Tuning a minibinder against the ferric uptake regulation protein

The target was the ferric uptake regulation protein from Desulfovibrionaceae: MSFITDIMKTAEQVFIEFLKENNLSMTPQRKIIVETFLETEGHFSAERLCGLVKGKASEIGQATIYRTLKLLVDSGLAESIEVGDGSALYEHSYGHDHHDHLICVHCNRKIEIYDDAIEKRQEEVASELGFKLTRHRMYLFGICPECAGQES

The starting design was a 67-residue minibinder: SEEERGRRLARRLLRRIRALMRERERQGGGNAALKQEILALLKEYFRTKRRVAKARREREARERRNQ

Here is the predicted structure of the unmutated complex.
């Protein structure tokens, strides 16, 4: 049995505990939604998740998917990010405590970045200015190699 | 605050989990005690994230009442 399977099972176990605390259960439909969510990397809309879930089980309604996403957010397994037009993007919490991105200004390609030195430096800068750093989100804007090659 | 402390703990747990996962890969896998330690930390990480999410909801609810 793969270690990735054990990690996903651990996340599911914690979600089941959350459901029990809220007088809910892990239904077969919720299990499919949660598994699809945990398998999906990066930031995605609820609409994209609906498409992926319906590809596996077309009978699962959109309302059930949205309700399960809210439960995932409330449980801490999912984070939601409001974008400028009032819609939201979602990301699972496992393995992605990186909210720093490198963004191409021409093609809008987003690359998640993680660097121990950057993380440590962010904490040091905050501390030097008397702040207790509670969270961070850093965006670096530039030109990706593909766009830079085309512009010359 | 409980939200702030929880986020710091979650970050520490995640860093430790990643370090142990790299060590497990270096050993080629198969270390059952190391695997169990990683999974136990992962449970605590998810439970910590849950507490942070709850604390945030409670703070936001108080802020709405004070508007």
């Amino acid at each position: 049995m793969s270690f990735i399977t054990d990690i996903m099972k651990t996340a599911e176990q914690v979600f089941i505990e959350f459901l029990k605390e809220n007088n809910l259960s892990m239904t077969p439909q919720r299990k499919i939604i949660v598994e699809t969510f945990l398998e999906t990397e990066g930031h995605f809309s609820a609409e994209r998740l609906c498409g992926l879930v319906k590809g596996k089980a077309s009978e699962i309604g959109q309302a059930t998917i949205y309700r399960t996403l809210k439960l995932l957010v409330d449980s801490g397994l999912a984070e939601s990010i409001e974008v400028g037009d009032g819609s939201a993007l979602y990301e699972h919490s496992y393995g992605h405590d990186h909210h720093d991105h490198l963004i191409c200004v021409h093609c809008n390609r987003k690359i998640e970045i993680y660097d121990d030195a950057i993380e440590k430096r962010q904490e040091e800068v905050a501390s030097e200015l008397g702040f207790k750093l509670t969270r961070h989100r850093m965006y670096l804007f530039g030109i990706c190699p593909e766009c830079a090659g085309q512009e010359s | 605050s409980e939200e702030e402390r929880g986020r710091r703990l979650a970050r520490r747990l995640l860093r430790r989990i990643r370090a142990l996962m790299r060590e497990r890969e270096r050993q080629g896998g198969g270390n059952a005690a190391l695997k169990q330690e990683i999974l136990a930390l992962l449970k605590e990480y998810f439970r910590t994230k849950r507490r942070v999410a709850k604390a945030r909801r409670e703070r936001e609810a108080r802020e709405r009442r004070n508007q």

The binder met the target mainly through its second helix. Binder residues Ile38, Leu39, Leu42 and Phe46 covered a largely nonpolar patch that included the target's Phe3, Ile7, Thr10, Val14, Leu77 and Tyr94. Lysines and arginines along that helix formed salt bridges with the target's Asp6, Glu17, Glu21, Asp74 and Glu79, while the first helix reached the target's Phe3, Gly95 and His98.

All structures here, and all verdicts on whether binding rose, fell or held, were computed rather than measured. Each mutant was made from the working design, the best sequence up to that point, and compared with it.

Changing binder Leu14 to Asn, in the first helix, gave a predicted gain. The leucine had only grazed the target's Gly95 and Asp97, and the asparagine sat just as lightly against Tyr94 and Gly95. Binder Arg18 also lost its hydrogen bond to target His98. A polar side chain may have suited the edge of this loop, but the contacts offered no clear explanation. Asn14 entered the working design.

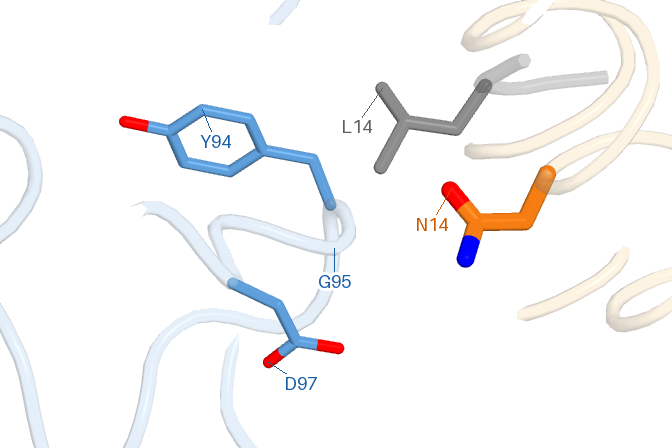
Binder Leu14 (gray) to Asn (orange), with the target's Tyr94, Gly95 and Asp97 in blue. In every panel, a dashed line is a polar contact in that particular model; the discussion ignores those that don't recur across predictions.

On the binder's second helix, Tyr45 to Phe left the modelled interaction about as strong as before. Removing the hydroxyl cost a hydrogen bond to the backbone of target Ser93, but the ring still rested against Ser93 and Tyr94. This suggested that the hydrogen bond was dispensable as long as the ring remained. The working design kept Tyr45.

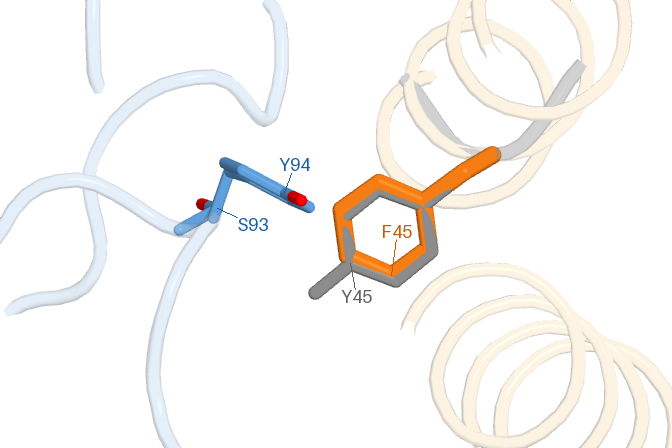
Binder Tyr45 to Phe beside the target's Ser93 and Tyr94, with the old binder laid onto the new pose.

With Arg47 to Gly, also in the second helix, the modelled interaction got weaker. The arginine had formed a salt bridge with target Glu17, and glycine offered nothing in its place. Losing the charge pair was a likely cause, although glycine's flexibility also tends to destabilize helices. Arg47 stayed.

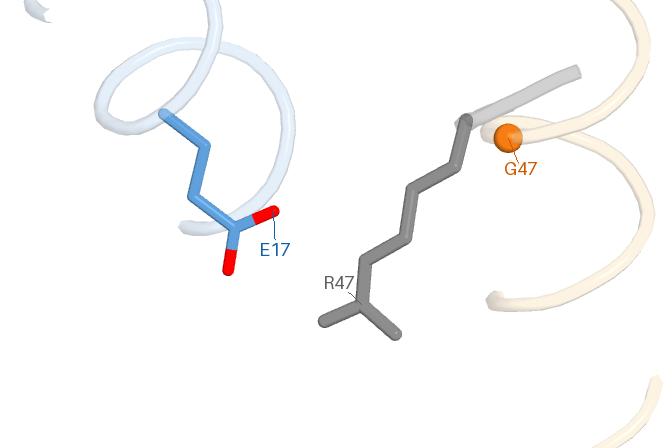
Binder Arg47 to Gly, with the target's Glu17.

Next door, binder Phe46 to Asp brought a large predicted loss. The phenylalanine had nestled among the target's Thr10, Ala11, Val14, Leu77 and Tyr94, whereas the mutant could not be placed reliably on the target. Aspartate is short and costly to strip of water, so it was probably a poor substitute for a ring in this mostly nonpolar pocket. The mutation was dropped.

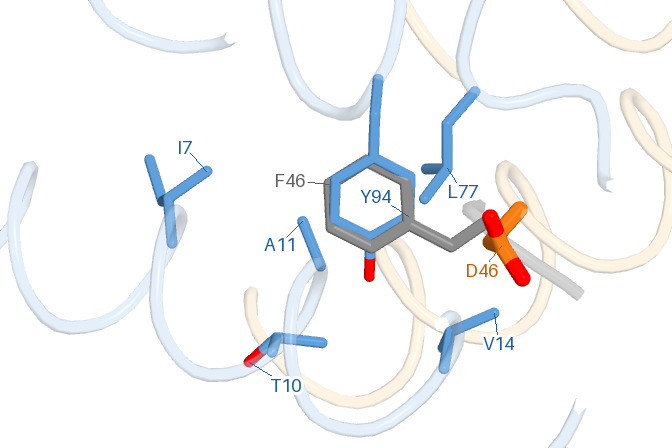
Binder Phe46 to Asp among the target's Ile7, Thr10, Ala11, Val14, Leu77 and Tyr94.

A helical turn earlier, Leu42 to Tyr made the design much more likely to bind, by the model. Both side chains lay against target Ile7, so the differences appeared elsewhere. Binder Leu39 gained contact with target Ile7, and binder Arg47 with target Val14, whose backbone now accepted a hydrogen bond from binder Arg50. In exchange, the binder's Met21 and Tyr45 lost their packing against the target's Ile7 and Tyr94, respectively, and binder Arg57 lost its salt bridge to target Asp74. The larger ring may have seated the helix more favorably, though no single contact accounted for the gain. Tyr42 joined Asn14 in the working design.

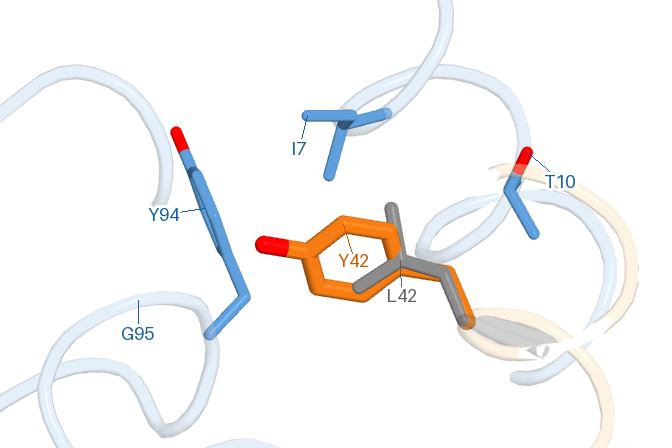
Binder Leu42 to Tyr near the target's Ile7, Thr10, Tyr94 and Gly95, with the old binder overlaid on the new pose.

When binder Tyr45 was changed to Ala, the modelled interaction got much weaker. The hydrogen bond to the backbone of target Ser93 disappeared, leaving this position with no lasting contact, and a new contact between binder Arg11 and target Arg135 did not compensate. Since phenylalanine had been tolerated, the missing ring was a likelier cause than the missing hydroxyl, although that comparison predated Tyr42. Tyr45 was retained.

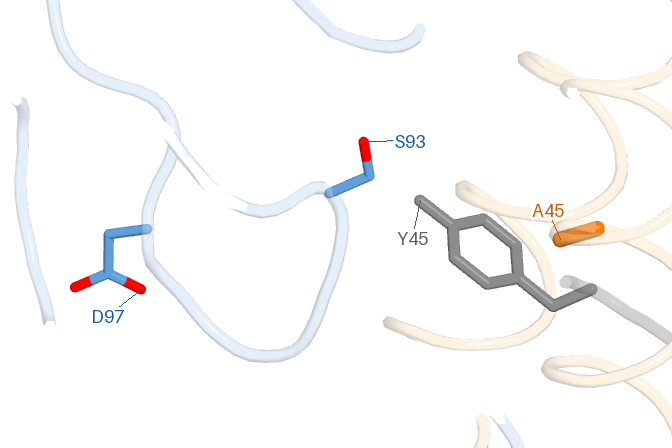
Binder Tyr45 to Ala, with the target's Ser93 and Asp97.

Back on the first helix, Arg22 to Thr made little difference to predicted binding. Neither side chain engaged the target consistently. Binder Arg18 settled against target Gly95 and hydrogen-bonded to its backbone, but with no evident benefit, and the working design stayed as it was.

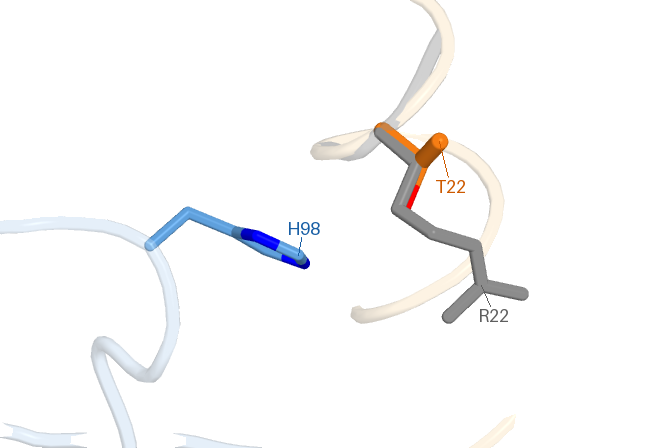
Binder Arg22 to Thr near the target's His98, with the old binder laid onto the new pose.

The binder's Arg15 to Leu mutant was about as likely to bind as the working design, by the model. This first-helix arginine had no regular partner, while leucine leaned against target Tyr114. The added nonpolar contact apparently counted for little, and the mutation was not kept.

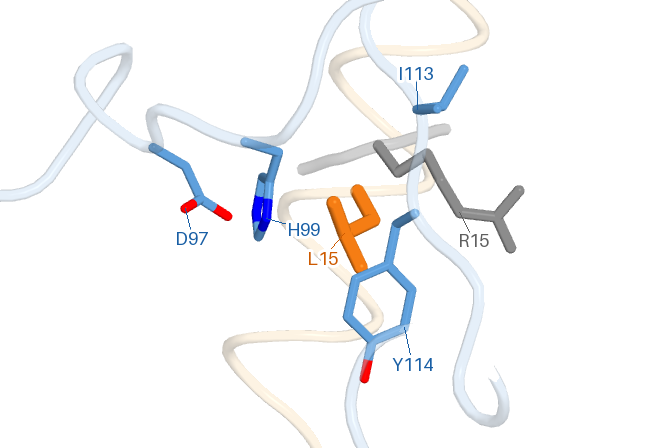
Binder Arg15 to Leu, with the target's Asp97, His99, Ile113 and Tyr114.

Arg12 to Asp, in the same helix, produced neither a predicted gain nor a loss. Neither residue held a contact with the target, which probably explained why even a reversal of charge was tolerated. Arg12 remained.

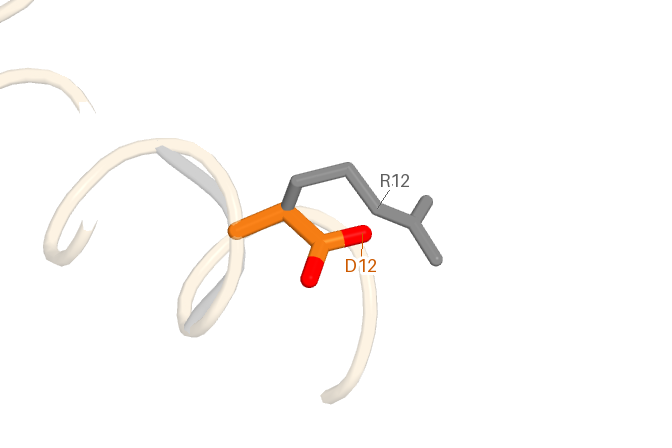
Binder Arg12 to Asp in an overlay, with no target residue close enough to draw.

Predicted binding also held steady when binder Arg11 was changed to Leu. A salt bridge with target Glu123 gave way to packing against the target's Asp97, Leu133 and Thr134. Binder Arg15 picked up salt bridges to the target's Glu119 and Glu123, binder Arg8 met target Lys132, and binder Lys49 lost touch with target Gly76. These exchanges may have roughly cancelled out. The working design kept Arg11.

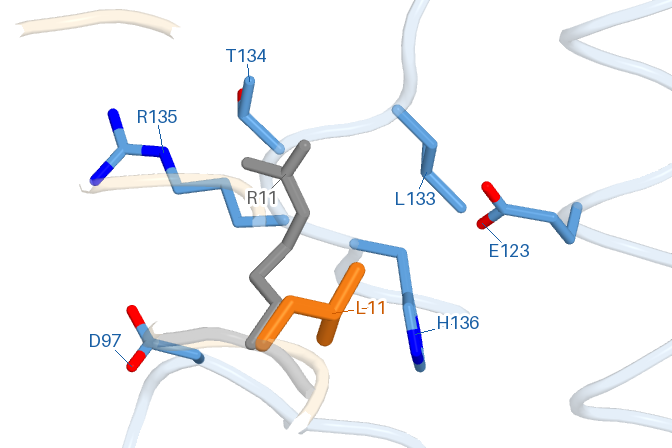
Binder Arg11 to Leu in an overlay, with the target's Asp97, Glu123, Leu133, Thr134, Arg135 and His136.

A large predicted loss followed from Lys49 to Asp in the second helix. The lysine had lain against target Gly76 and formed a salt bridge with target Glu79, and the mutant yielded no dependable bound arrangement. Putting a negative charge beside that glutamate probably turned attraction into repulsion. Lys49 was left in place.

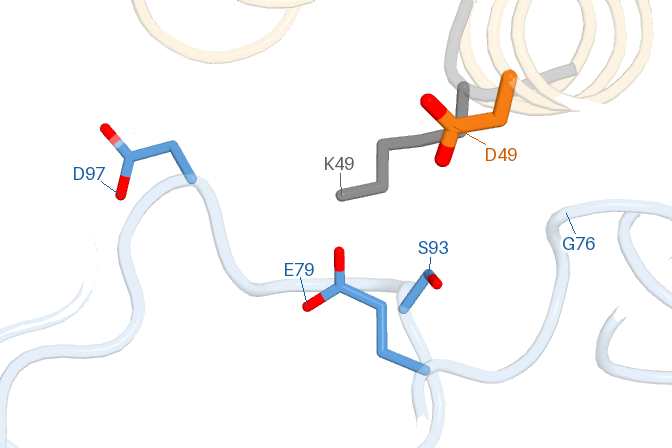
Binder Lys49 to Asp, with the target's Gly76, Glu79, Ser93 and Asp97.

Early in the first helix, Arg8 to Lys left the modelled interaction essentially unchanged. The swap preserved the positive charge, and neither side chain had a persistent partner on the target, so there seemed little to gain or lose. It was not carried forward.

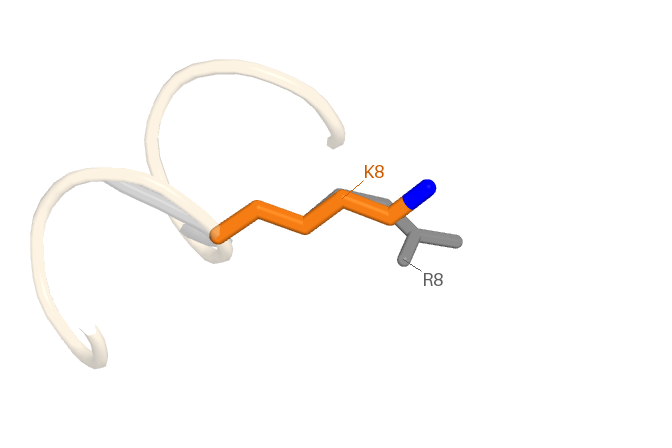
Binder Arg8 to Lys in an overlay, with no target residue near enough to show.

At the same binder position, Arg8 to Glu was also neutral for predicted binding. Glutamate likewise found no lasting contact. Together with the lysine mutant, this suggested that the sign of the charge here mattered little. Arg8 stayed.

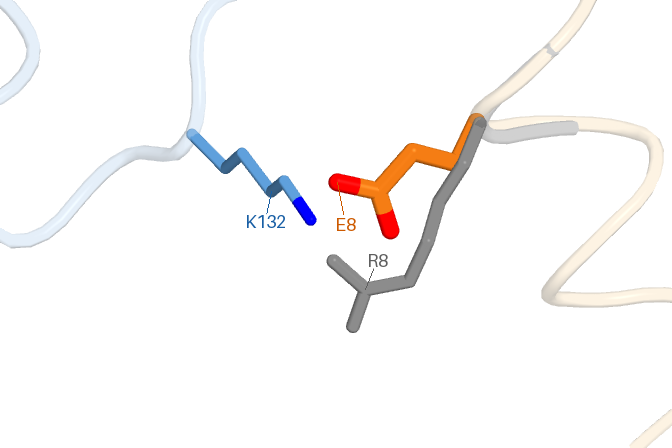
Binder Arg8 to Glu with the target's Lys132, the old binder laid onto the new pose.

Changing binder Arg18 to Met made the design about as likely to bind as before, by the model. This first-helix arginine had reached the target's Gly95 and His98 in the starting complex, but had no consistent contact in the current working design. Methionine merely brushed Gly95, so apparently little was surrendered or added. Arg18 was kept.

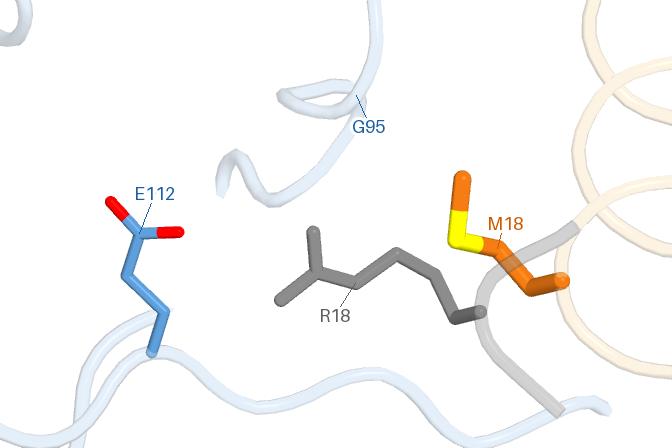
Binder Arg18 to Met, with the target's Gly95 and Glu112.

With binder Arg12 to Leu, the modelled interaction stayed level. Leucine, like arginine and aspartate before it, did not settle against the target. Positive, negative and nonpolar side chains had all fared alike, as might be expected outside the interface. The working design was unchanged.

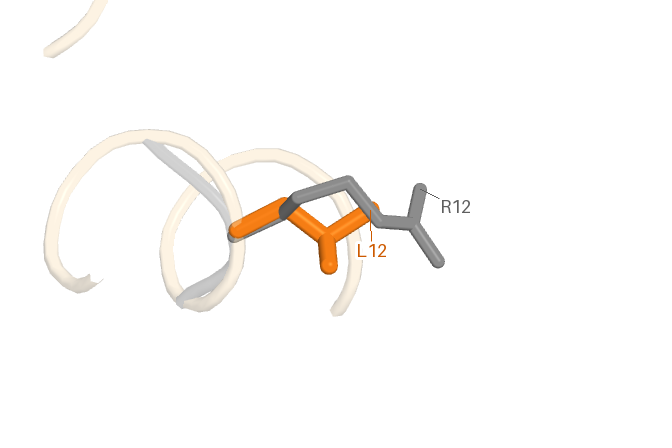
Binder Arg12 to Leu in an overlay, with no target residue within drawing range.

In the second helix, Phe46 to Tyr made the design much less likely to bind, by the model. Tyrosine touched the same target residues as phenylalanine, namely Thr10, Ala11, Val14, Leu77 and Tyr94, so the contacts alone did not explain the loss. Its hydroxyl may have crowded the pocket or been buried without a partner. An aversion to polar groups here would also fit the aspartate result. Phe46 was retained.

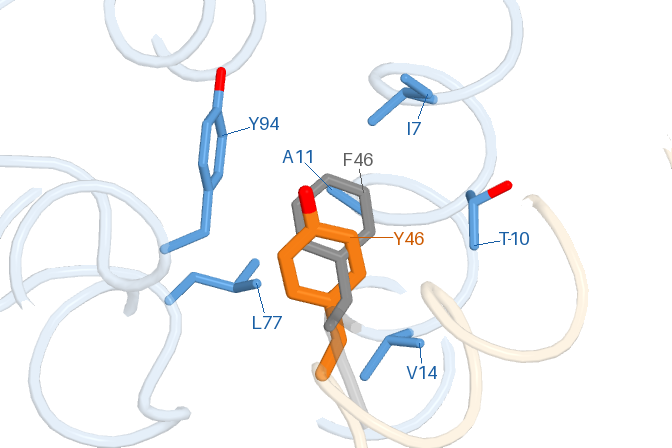
Binder Phe46 to Tyr among the target's Ile7, Thr10, Ala11, Val14, Leu77 and Tyr94.

Lys43 to Leu, on the same helix, made the modelled interaction stronger. Both side chains rested on target Thr10, so no new partner accounted for the gain. Leucine favors helices and could cover the threonine's methyl group without bringing a charge along, either of which may have helped. Leu43 was added to the working design.

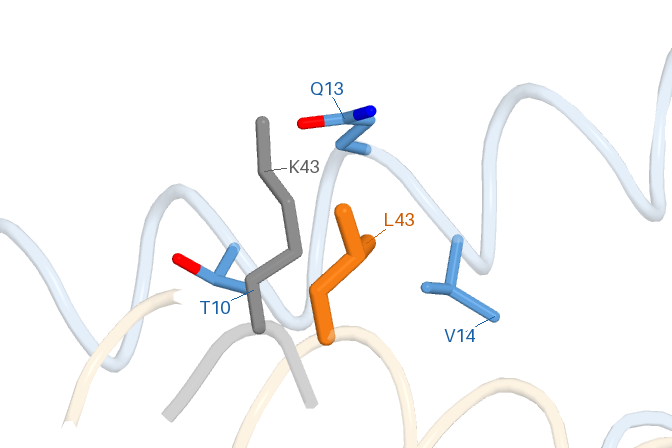
Binder Lys43 to Leu, with the target's Thr10, Gln13 and Val14.

One turn away, binder Leu39 to Ala gave a large predicted loss. Leucine had spanned the target's Phe3, Asp6 and Ile7, whereas alanine only skimmed Thr10. The shorter side chain probably left a gap over the nonpolar patch, and a new hydrogen bond from binder Arg22 to the backbone of target Tyr114 did not make up for it. Leu39 stayed.

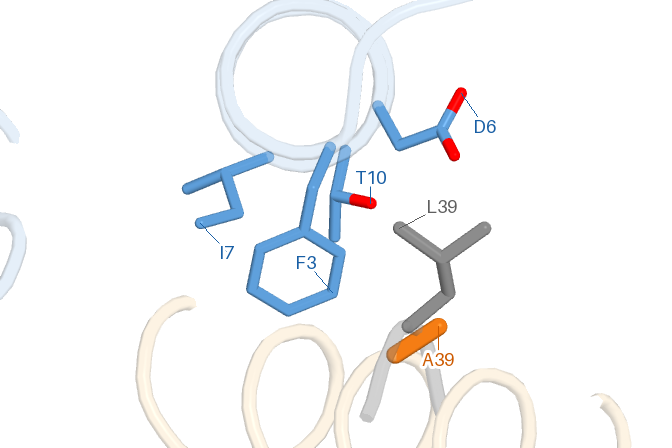
Binder Leu39 to Ala, with the target's Phe3, Asp6, Ile7 and Thr10.

On the first helix, Arg15 to Lys had no appreciable effect on predicted binding. The arginine now made glancing contact with target Tyr114, and lysine lay more fully against it. As with leucine at this position, closer contact with that ring seemed to add little, and the mutation was set aside.

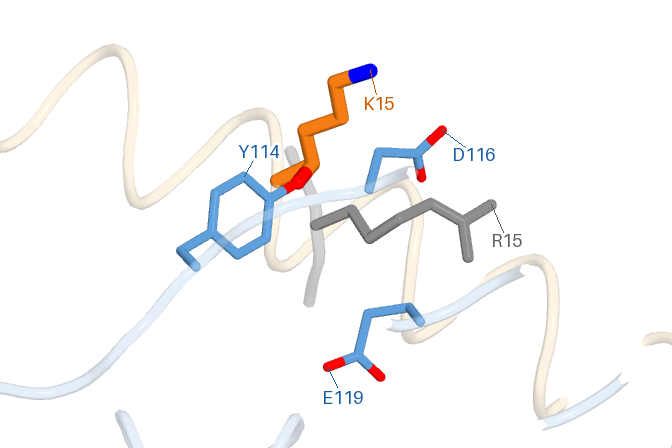
Binder Arg15 to Lys, with the target's Tyr114, Asp116 and Glu119.

The best design overall combined Leu14 to Asn, Leu42 to Tyr and Lys43 to Leu, and had a confidently modelled interface and a large predicted gain over the start: SEEERGRRLARRLNRRIRALMRERERQGGGNAALKQEILALYLEYFRTKRRVAKARREREARERRNQ

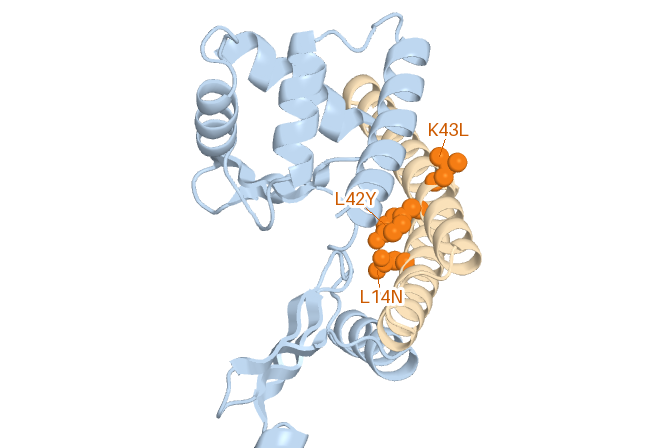
The whole final complex, with the target in pale blue, the binder in pale orange and the side chains that differ from the start as orange spheres.

Against this target, the predictions favored a helix that laid bulky side chains over the patch around the target's Phe3, Ile7, Thr10, Val14 and Tyr94. On the binder, that meant leucine rather than alanine at 39, tyrosine rather than leucine at 42, and leucine rather than lysine at 43. Position 45 appeared to need an aromatic ring, with or without a hydroxyl, while position 46 preferred phenylalanine even to tyrosine.

Around that core, the predictions favored positive charges facing the target's acidic residues, with binder Arg47 against target Glu17 and binder Lys49 against target Glu79 and, in the best design, Asp97. Binder Lys35 and Arg50 made similar pairs but were never varied. The first helix was more forgiving. Asparagine was preferred to leucine at 14, and the mutations tried at 8, 11, 12, 15, 18 and 22 changed little. By the model, the things to avoid in the binder were shrinking the side chains at 39 or 45, introducing a polar group at 46, and placing glycine at 47 or a negative charge at 49.